Substitutions in a minibinder against a UXT homolog

The target is Protein UXT homolog from Mesangiospermae.

Target sequence: MDGHVPEELRKWEELIDCKLKPSLVRATDERNKLFEQQKVVSDLRKNIENLQRNSITNMRTMVNIGSEVYLQAEVSDTRRIFVDIGYGFHVEFTWDEALKYLPSREELLARKIEECTQRIVHIKADIKWIYEVIRQLLNIPEDPYVEERVL

Starting binder sequence: SDDDAGVSEEERQVVVTPEQLEAVAEYFKEKGLKPPGTFRITFDDDGNLVILPSKHAPDAPSISEFVEFIARIKAFLASQ

In silico complex, binder last:
Amino acid sequence: MDGHVPEELRKWEELIDCKLKPSLVRATDERNKLFEQQKVVSDLRKNIENLQRNSITNMRTMVNIGSEVYLQAEVSDTRRIFVDIGYGFHVEFTWDEALKYLPSREELLARKIEECTQRIVHIKADIKWIYEVIRQLLNIPEDPYVEERVL
Amino acid sequence: SDDDAGVSEEERQVVVTPEQLEAVAEYFKEKGLKPPGTFRITFDDDGNLVILPSKHAPDAPSISEFVEFIARIKAFLASQ
Repeated sequence: MDGHVPEELRKWEELIDCKLKPSLVRATDERNKLFEQQKVVSDLRKNIENLQRNSITNMRTMVNIGSEVYLQAEVSDTRRIFVDIGYGFHVEFTWDEALKYLPSREELLARKIEECTQRIVHIKADIKWIYEVIRQLLNIPEDPYVEERVL
Repeated sequence: SDDDAGVSEEERQVVVTPEQLEAVAEYFKEKGLKPPGTFRITFDDDGNLVILPSKHAPDAPSISEFVEFIARIKAFLASQ
């Protein structure tokens, strides 16, 4: 009975189980980590924006007591933050510098997420194609509910 | 200063894009390298990132450590 299982079928099943599915898990985990990083960066940017807005509001209040509008136009946020941008890279920014950097970091992470998504789509397409090959090898009628989602 | 003999402003900075900075970070991770300490980033008029020494961080590297760090970055970027 062992000789009735085609060696080709075993090869296809091994490719899915030992290579493609593990690669799909790894790519999905990588994308999830990138989403988490993007959320951290987005939350930090929003927090700095809120601090800057509150500081500007407080400055206007003090200026109304004894001075005029020119101080608002000349207030440059020179307060510093220290940001871990990954891989042990610790960077000193002013608030203005951070607000210029963080959107570019968000965009870079978005591009990396898209790259991971494309890898995931390709792996899923390969798995689906191989299941179709296996179905044909086993002469199993096509299930009308099965739909190709990768196209 | 006596420490600055042969050290130019060019040796103490490098201009990178955000993509290049990410590539440098990946390179350091792959090689098991670590930055020598906290450094500063600012922007030039073109919107690129300028990596500079930090004057305020308590763990900022020495000038010689930072110059070596910059040289390594430049060598990596030149190899791309």

Every structure and binding outcome here comes from computation, and none from measurement.

The starting binder is our first template, the design a mutant is made from and compared with. We begin with P35L+T42V. Binder loop residue P35 rests on target G88 and F89, and T42 hydrogen-bonds to target E97. With these substitutions, predicted affinity falls. L35 also reaches target Y87, but V42 has no hydroxyl to offer E97, and the backbone bond from binder I41 to target E92 disappears. Those polar losses may outweigh the added packing.

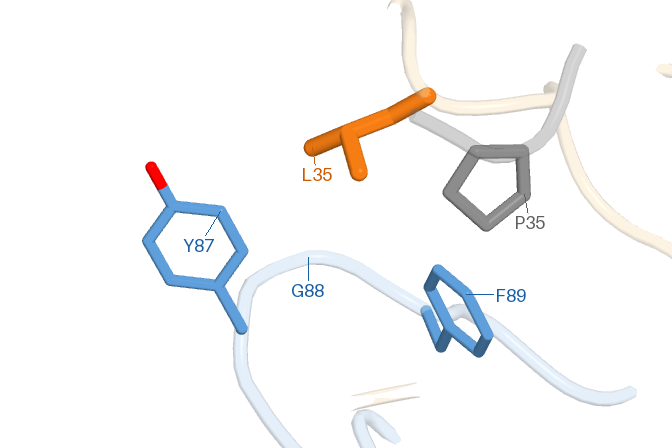
P35L beside target Y87, G88 and F89, with the old side chain gray, the new one orange and target residues blue. These views use one predicted model apiece and draw its polar contacts as dashes; some don't hold up in repeat predictions, and the text doesn't count them.

In K29M+T38N+F69L, binder K29 starts against target Y87, T38 against F82, H90 and V91, and F69 against F89. This variant is expected to be far less able to bind. It yields no reliable pose, so we cannot single out a cause.

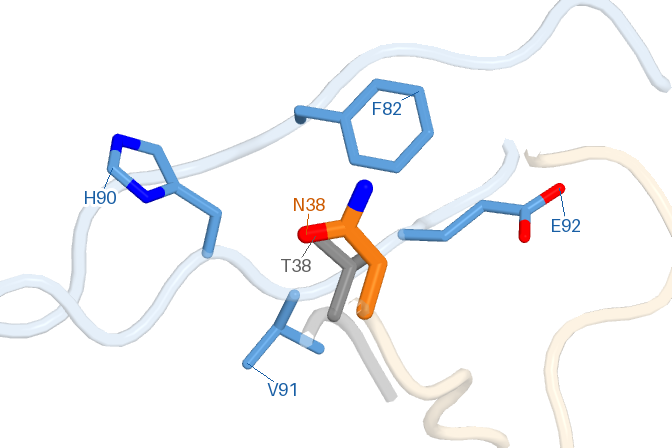
T38N with target F82, H90, V91 and E92.

P18E+E19N changes the binder's first helix, where P18 grazes target S104 and L108, and E19 forms a salt bridge with target R111. The mutant is predicted to underperform the template. E18 hydrogen-bonds to S104 and meets R105 and L108, but neutral N19 gives up its bridge, and binder E26 loses one to target K112. Weaker charge pairing is a plausible cause.

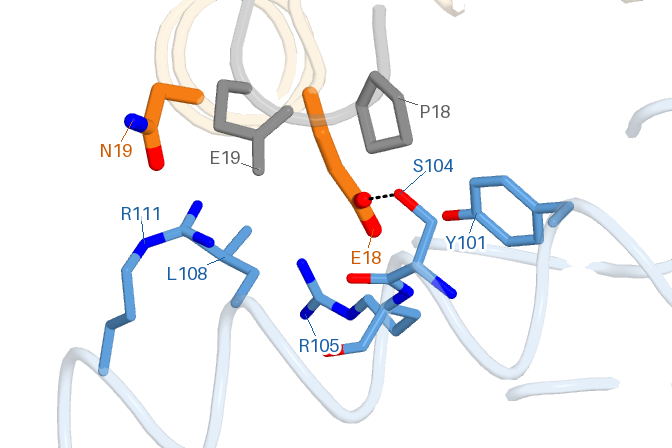
P18E+E19N near target S104, R105, L108 and R111.

E19Y+S54E replaces the binder's partner for target R111 and a loop serine that hydrogen-bonds to target E92. Adding these should make binding much weaker. No trustworthy complex emerges, though repulsion between the new glutamate and E92 is one possibility.

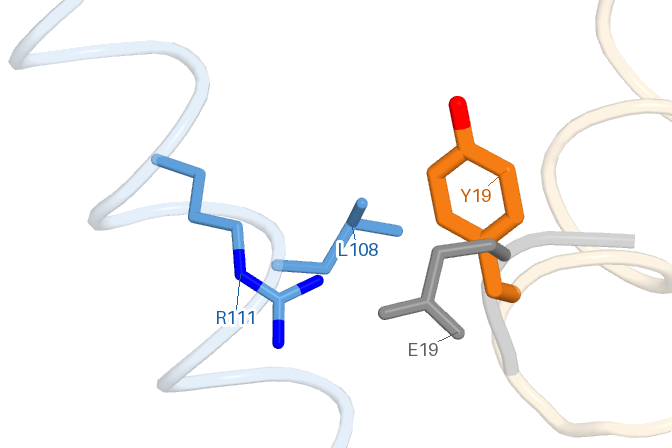
E19Y with target L108 and R111.

T42F+H56F alters the binder's hydrogen-bonding partners for target E97 and R80, respectively; H56 also lies against E92. Predicted affinity drops sharply, and the binder's placement becomes uncertain. Phenylalanine can make neither side-chain hydrogen bond, which may explain it.

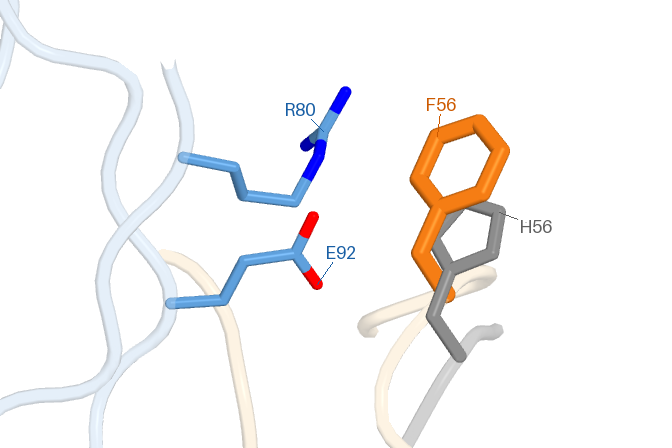
H56F with target R80 and E92.

Next comes F39Y+S54Y+F69M. Binder F39 and F69 both touch target F89, F39 also touches V91, and S54 bonds to E92. The variant is expected to bind far less well. Without a dependable pose, we cannot separate disturbed aromatic packing from loss of the serine.

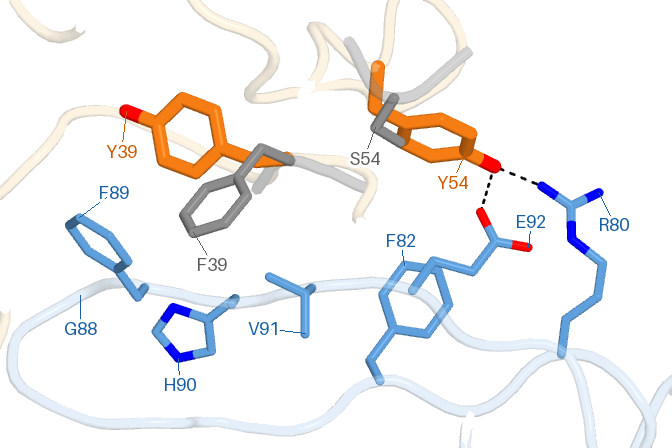
F39Y+S54Y near target F89, H90, V91 and E92.

P18F+A25L enlarges two residues of the binder's first helix. P18 only brushes target S104 and L108, while A25 touches Y87 and F89. The mutant is predicted to outperform the template. F18 lies against target Y101, S104, R105 and L108, and L25 extends to I85. Filling this space with nonpolar side chains probably more than repays the salt bridges lost at binder E19 and E22. The pair shares the credit, and this mutant becomes the template.

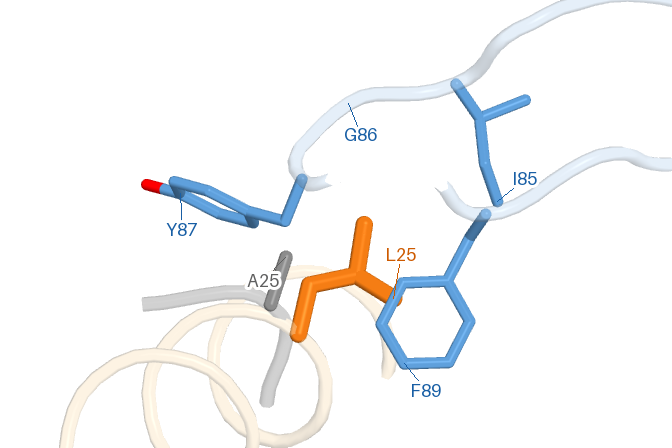
A25L with target I85, G86, Y87 and F89.

K29M+T42D revisits the binder's contact with target Y87 and its hydrogen bond to target E97. These substitutions should weaken binding. M29 still touches Y87, but D42 sets a negative charge beside E97. As with valine and phenylalanine here, losing the threonine's hydrogen bond may be costly.

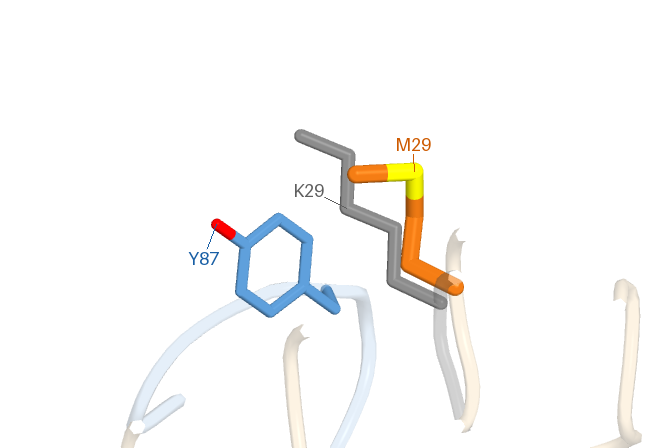
K29M beside target Y87.

In K29V+F43R, binder K29 again starts on target Y87, while the F43 ring lies against E97, K100 and Y101. Computed affinity falls. V29 keeps its contact, and R43 hydrogen-bonds to target S104 and the K100 backbone. Those bonds apparently cannot replace the ring's packing.

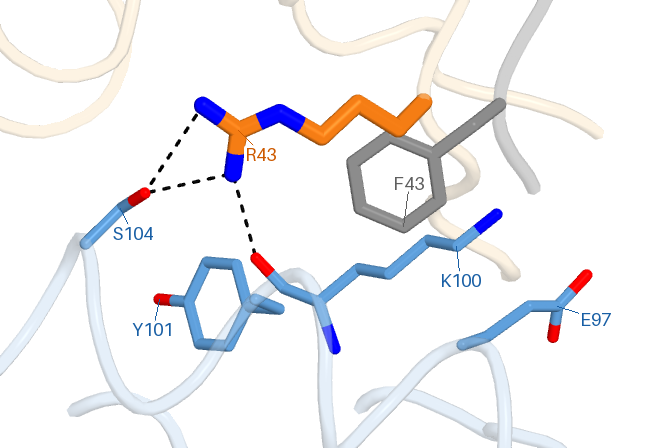
F43R with target E97, K100, Y101 and S104.

T38N+I41Y changes binder T38, on target F82, H90 and V91, and strand residue I41, on V91 and F93. This variant is expected to be much less able to bind. Its pose is unresolved, as with the earlier T38N mutant, but either substitution could be responsible.

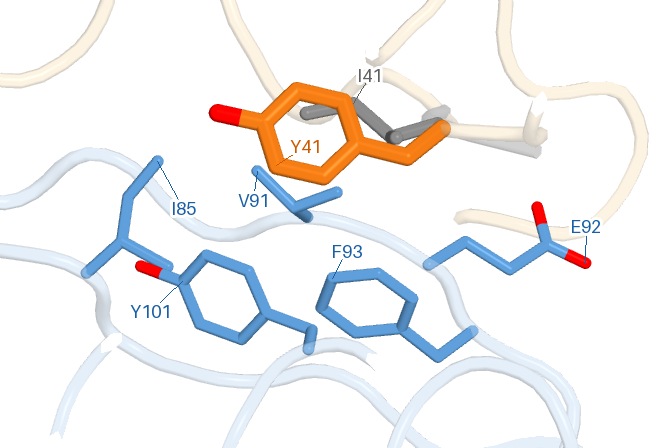
I41Y with target I85, V91, F93 and Y101.

K29N+I41M+F43Y alters the binder's contacts with target Y87, with V91 and F93, and with E97, K100 and Y101, respectively. The mutant is predicted to do better than the template. All those contacts survive, M41 makes a backbone bond with target E92, and the Y43 hydroxyl reaches the Y101 backbone. Adding hydrogen bonds while preserving packing is the likely benefit, though no substitution is tested alone. All three carry forward into the new template.

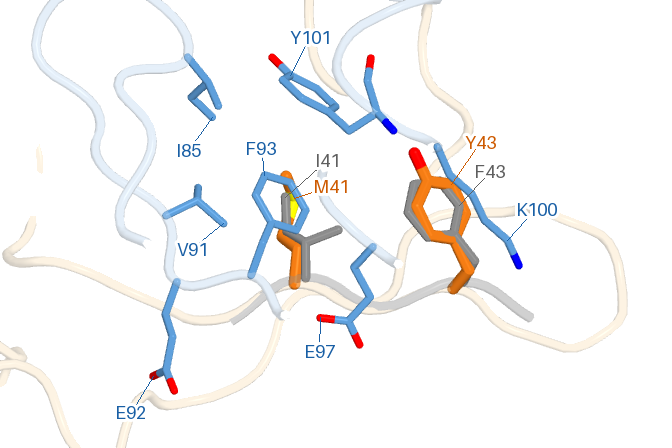
I41M+F43Y near target V91, E92, F93, E97 and Y101.

F18H+F39S replaces two binder phenylalanines, one on target Y101, S104, R105 and L108, the other on F89 and V91. The change should loosen binding. H18 holds only Y101 and S104. S39 keeps the backbone bonds to target H90 and E92 but loses the packing, suggesting that strand pairing needs nonpolar support.

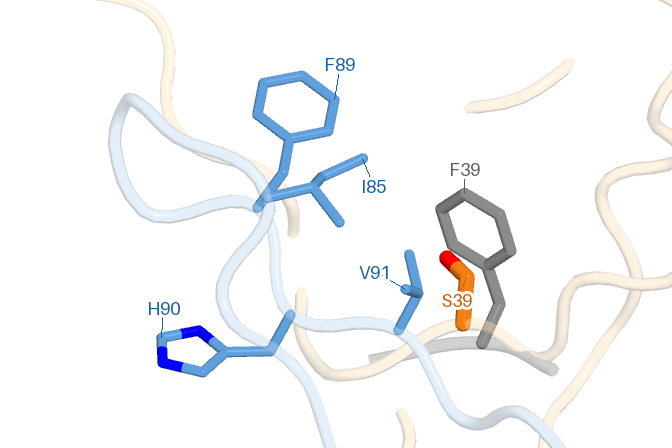
F39S with target I85, F89, H90 and V91.

In L21M+R40Y+F69V, binder L21 starts on target I85 and F69 on F89, while R40 forms a salt bridge with E97 and bonds to the E92 backbone. Modelled affinity declines. Y40 hydrogen-bonds to E97 without a complementary charge, M21 scarcely reaches I85, and V69 leaves F89. Each loss could contribute.

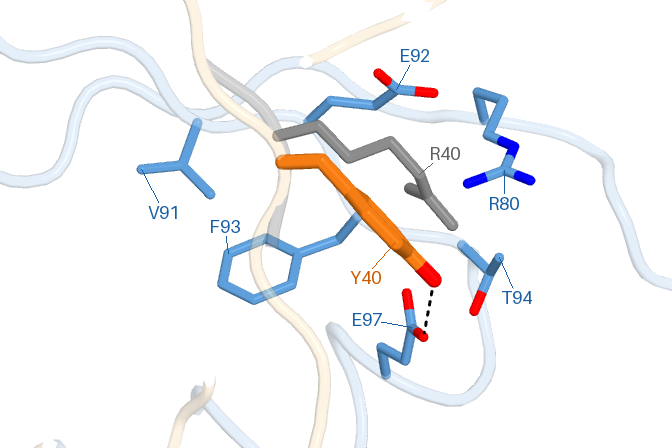
R40Y near target E92 and E97.

L25M+Y43F+K74R changes binder L25, on target I85, Y87 and F89; Y43, bonded to the Y101 backbone; and K74, which has no stable contact. The variant is expected to bind less well. M25 keeps the same neighbors and R74 stays uninvolved, but F43 loses the hydrogen bond. That hints at a useful hydroxyl, although contacts along the binder's first helix also shift.

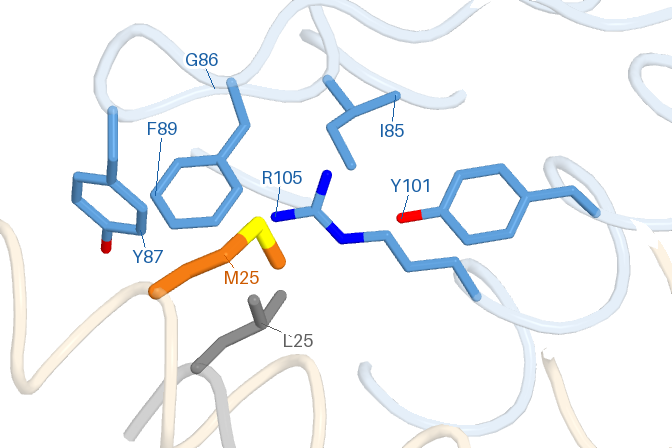
L25M with target I85, Y87 and F89.

E26Q+M41E changes the binder's salt-bridge partner for target K112 and the methionine on V91 and F93. The mutant is predicted to underperform the template. Q26 loses the bridge, while E41 puts a charge against nonpolar residues and loses its backbone bond to target E92. Both changes probably cost something.

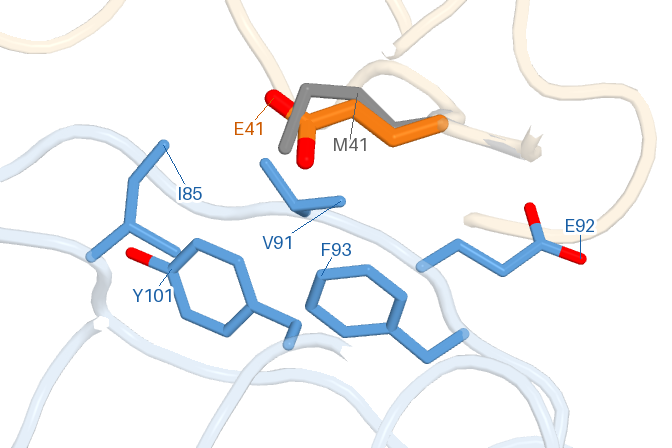
M41E with target V91, E92 and F93.

Consider L21E+M41Y+H56Y. Binder L21 touches target I85, M41 touches V91 and F93, and H56 hydrogen-bonds to R80 and E92. These substitutions should weaken binding greatly. Y56 loses its hydrogen bonds, yet E21 gains a salt bridge with target R105, and Y41 spreads onto I85 and Y101. The contacts do not readily explain so large a drop, though both mutants with tyrosine at 41 fare very poorly.

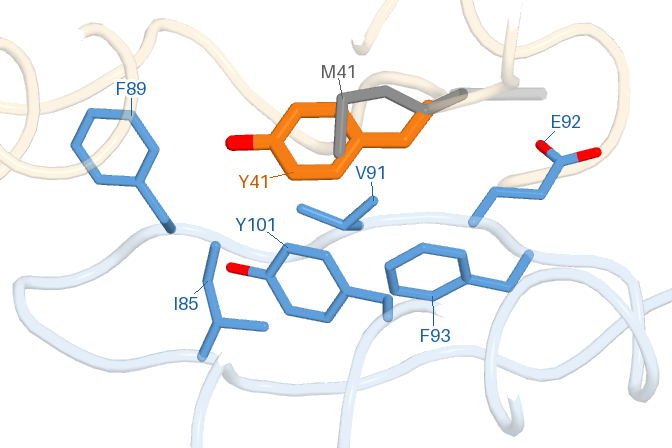
M41Y with target I85, V91, F93 and Y101.

P35N+R40K replaces the binder proline on target G88 and F89 and the arginine paired with E97. Predicted affinity holds about steady. N35 still touches F89 and hydrogen-bonds to the G88 backbone, while K40 preserves the arginine's interactions, suggesting that either positive residue serves. The template stays unchanged.

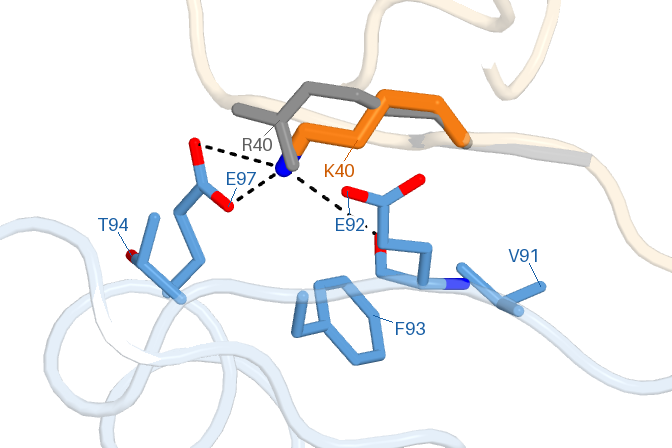
R40K near target E92 and E97.

P35Y+R40G+F69L changes the same two positions, along with the binder phenylalanine on target F89. The variant is expected to be less able to bind. Y35 touches only F89, G40 cannot bridge to target E97, and L69 has no lasting contact. Lost charge pairing and thinner packing both plausibly matter.

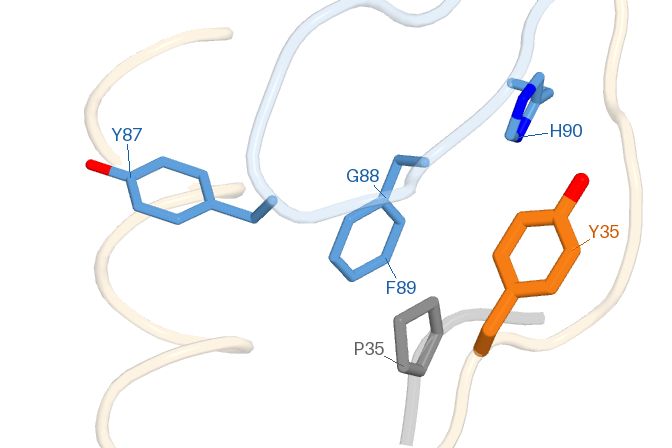
P35Y with target Y87, G88, F89 and H90.

In S54H+F69R, binder S54 starts bonded to target E92 and F69 against F89. The mutant is predicted to fall far short of the template. Neither new residue holds a steady contact, and binder P36 also leaves F89. Perhaps the serine's site admits nothing larger, or the patch around F89 disfavors a charge.

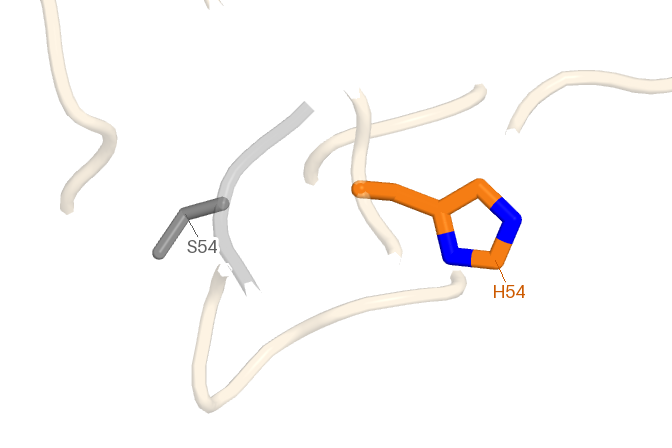
S54H, with the old binder laid onto the new pose and no target residue close enough to draw.

The best design carries P18F+A25L+K29N+I41M+F43Y. It is predicted to bind far better than the starting binder, with a confidently modelled interface.

Final binder sequence: SDDDAGVSEEERQVVVTFEQLEAVLEYFNEKGLKPPGTFRMTYDDDGNLVILPSKHAPDAPSISEFVEFIARIKAFLASQ

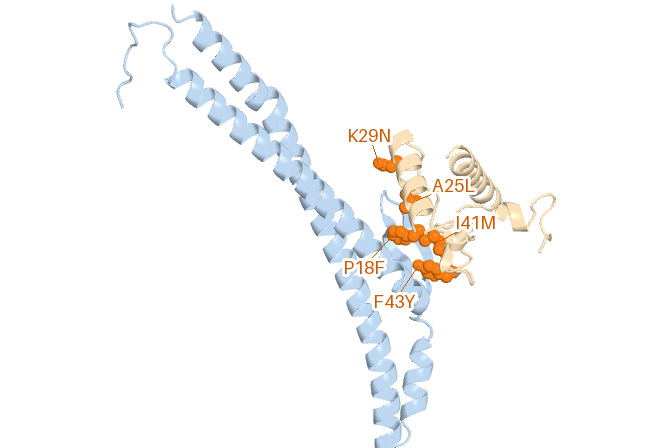
The final complex, with the target pale blue, the binder pale orange and side chains that differ from the start as orange spheres.

The predictions favor a binder strand paired with target H90 and E92 and surrounded by nonpolar packing. They favor phenylalanine at binder 39 and 69 and leucine at 21 and 25, covering target I85, Y87 and F89. They also favor phenylalanine at 18 against the target helix bearing L108, methionine at 41 over V91 and F93, and tyrosine at 43 beside Y101.

Around this core, the favored binder has arginine or lysine at 40 and threonine at 42 facing target E97, serine at 54 and histidine at 56 near E92 and R80, and glutamates at 22 and 26 facing R105 and K112. It keeps threonine at 38 and takes asparagine at 29. The predictions disfavor a charge or tyrosine at 41, an acid next to E97, larger residues at 54, and trading aromatic packing for polar contacts. Since every mutant combines substitutions, each single-position preference remains an inference.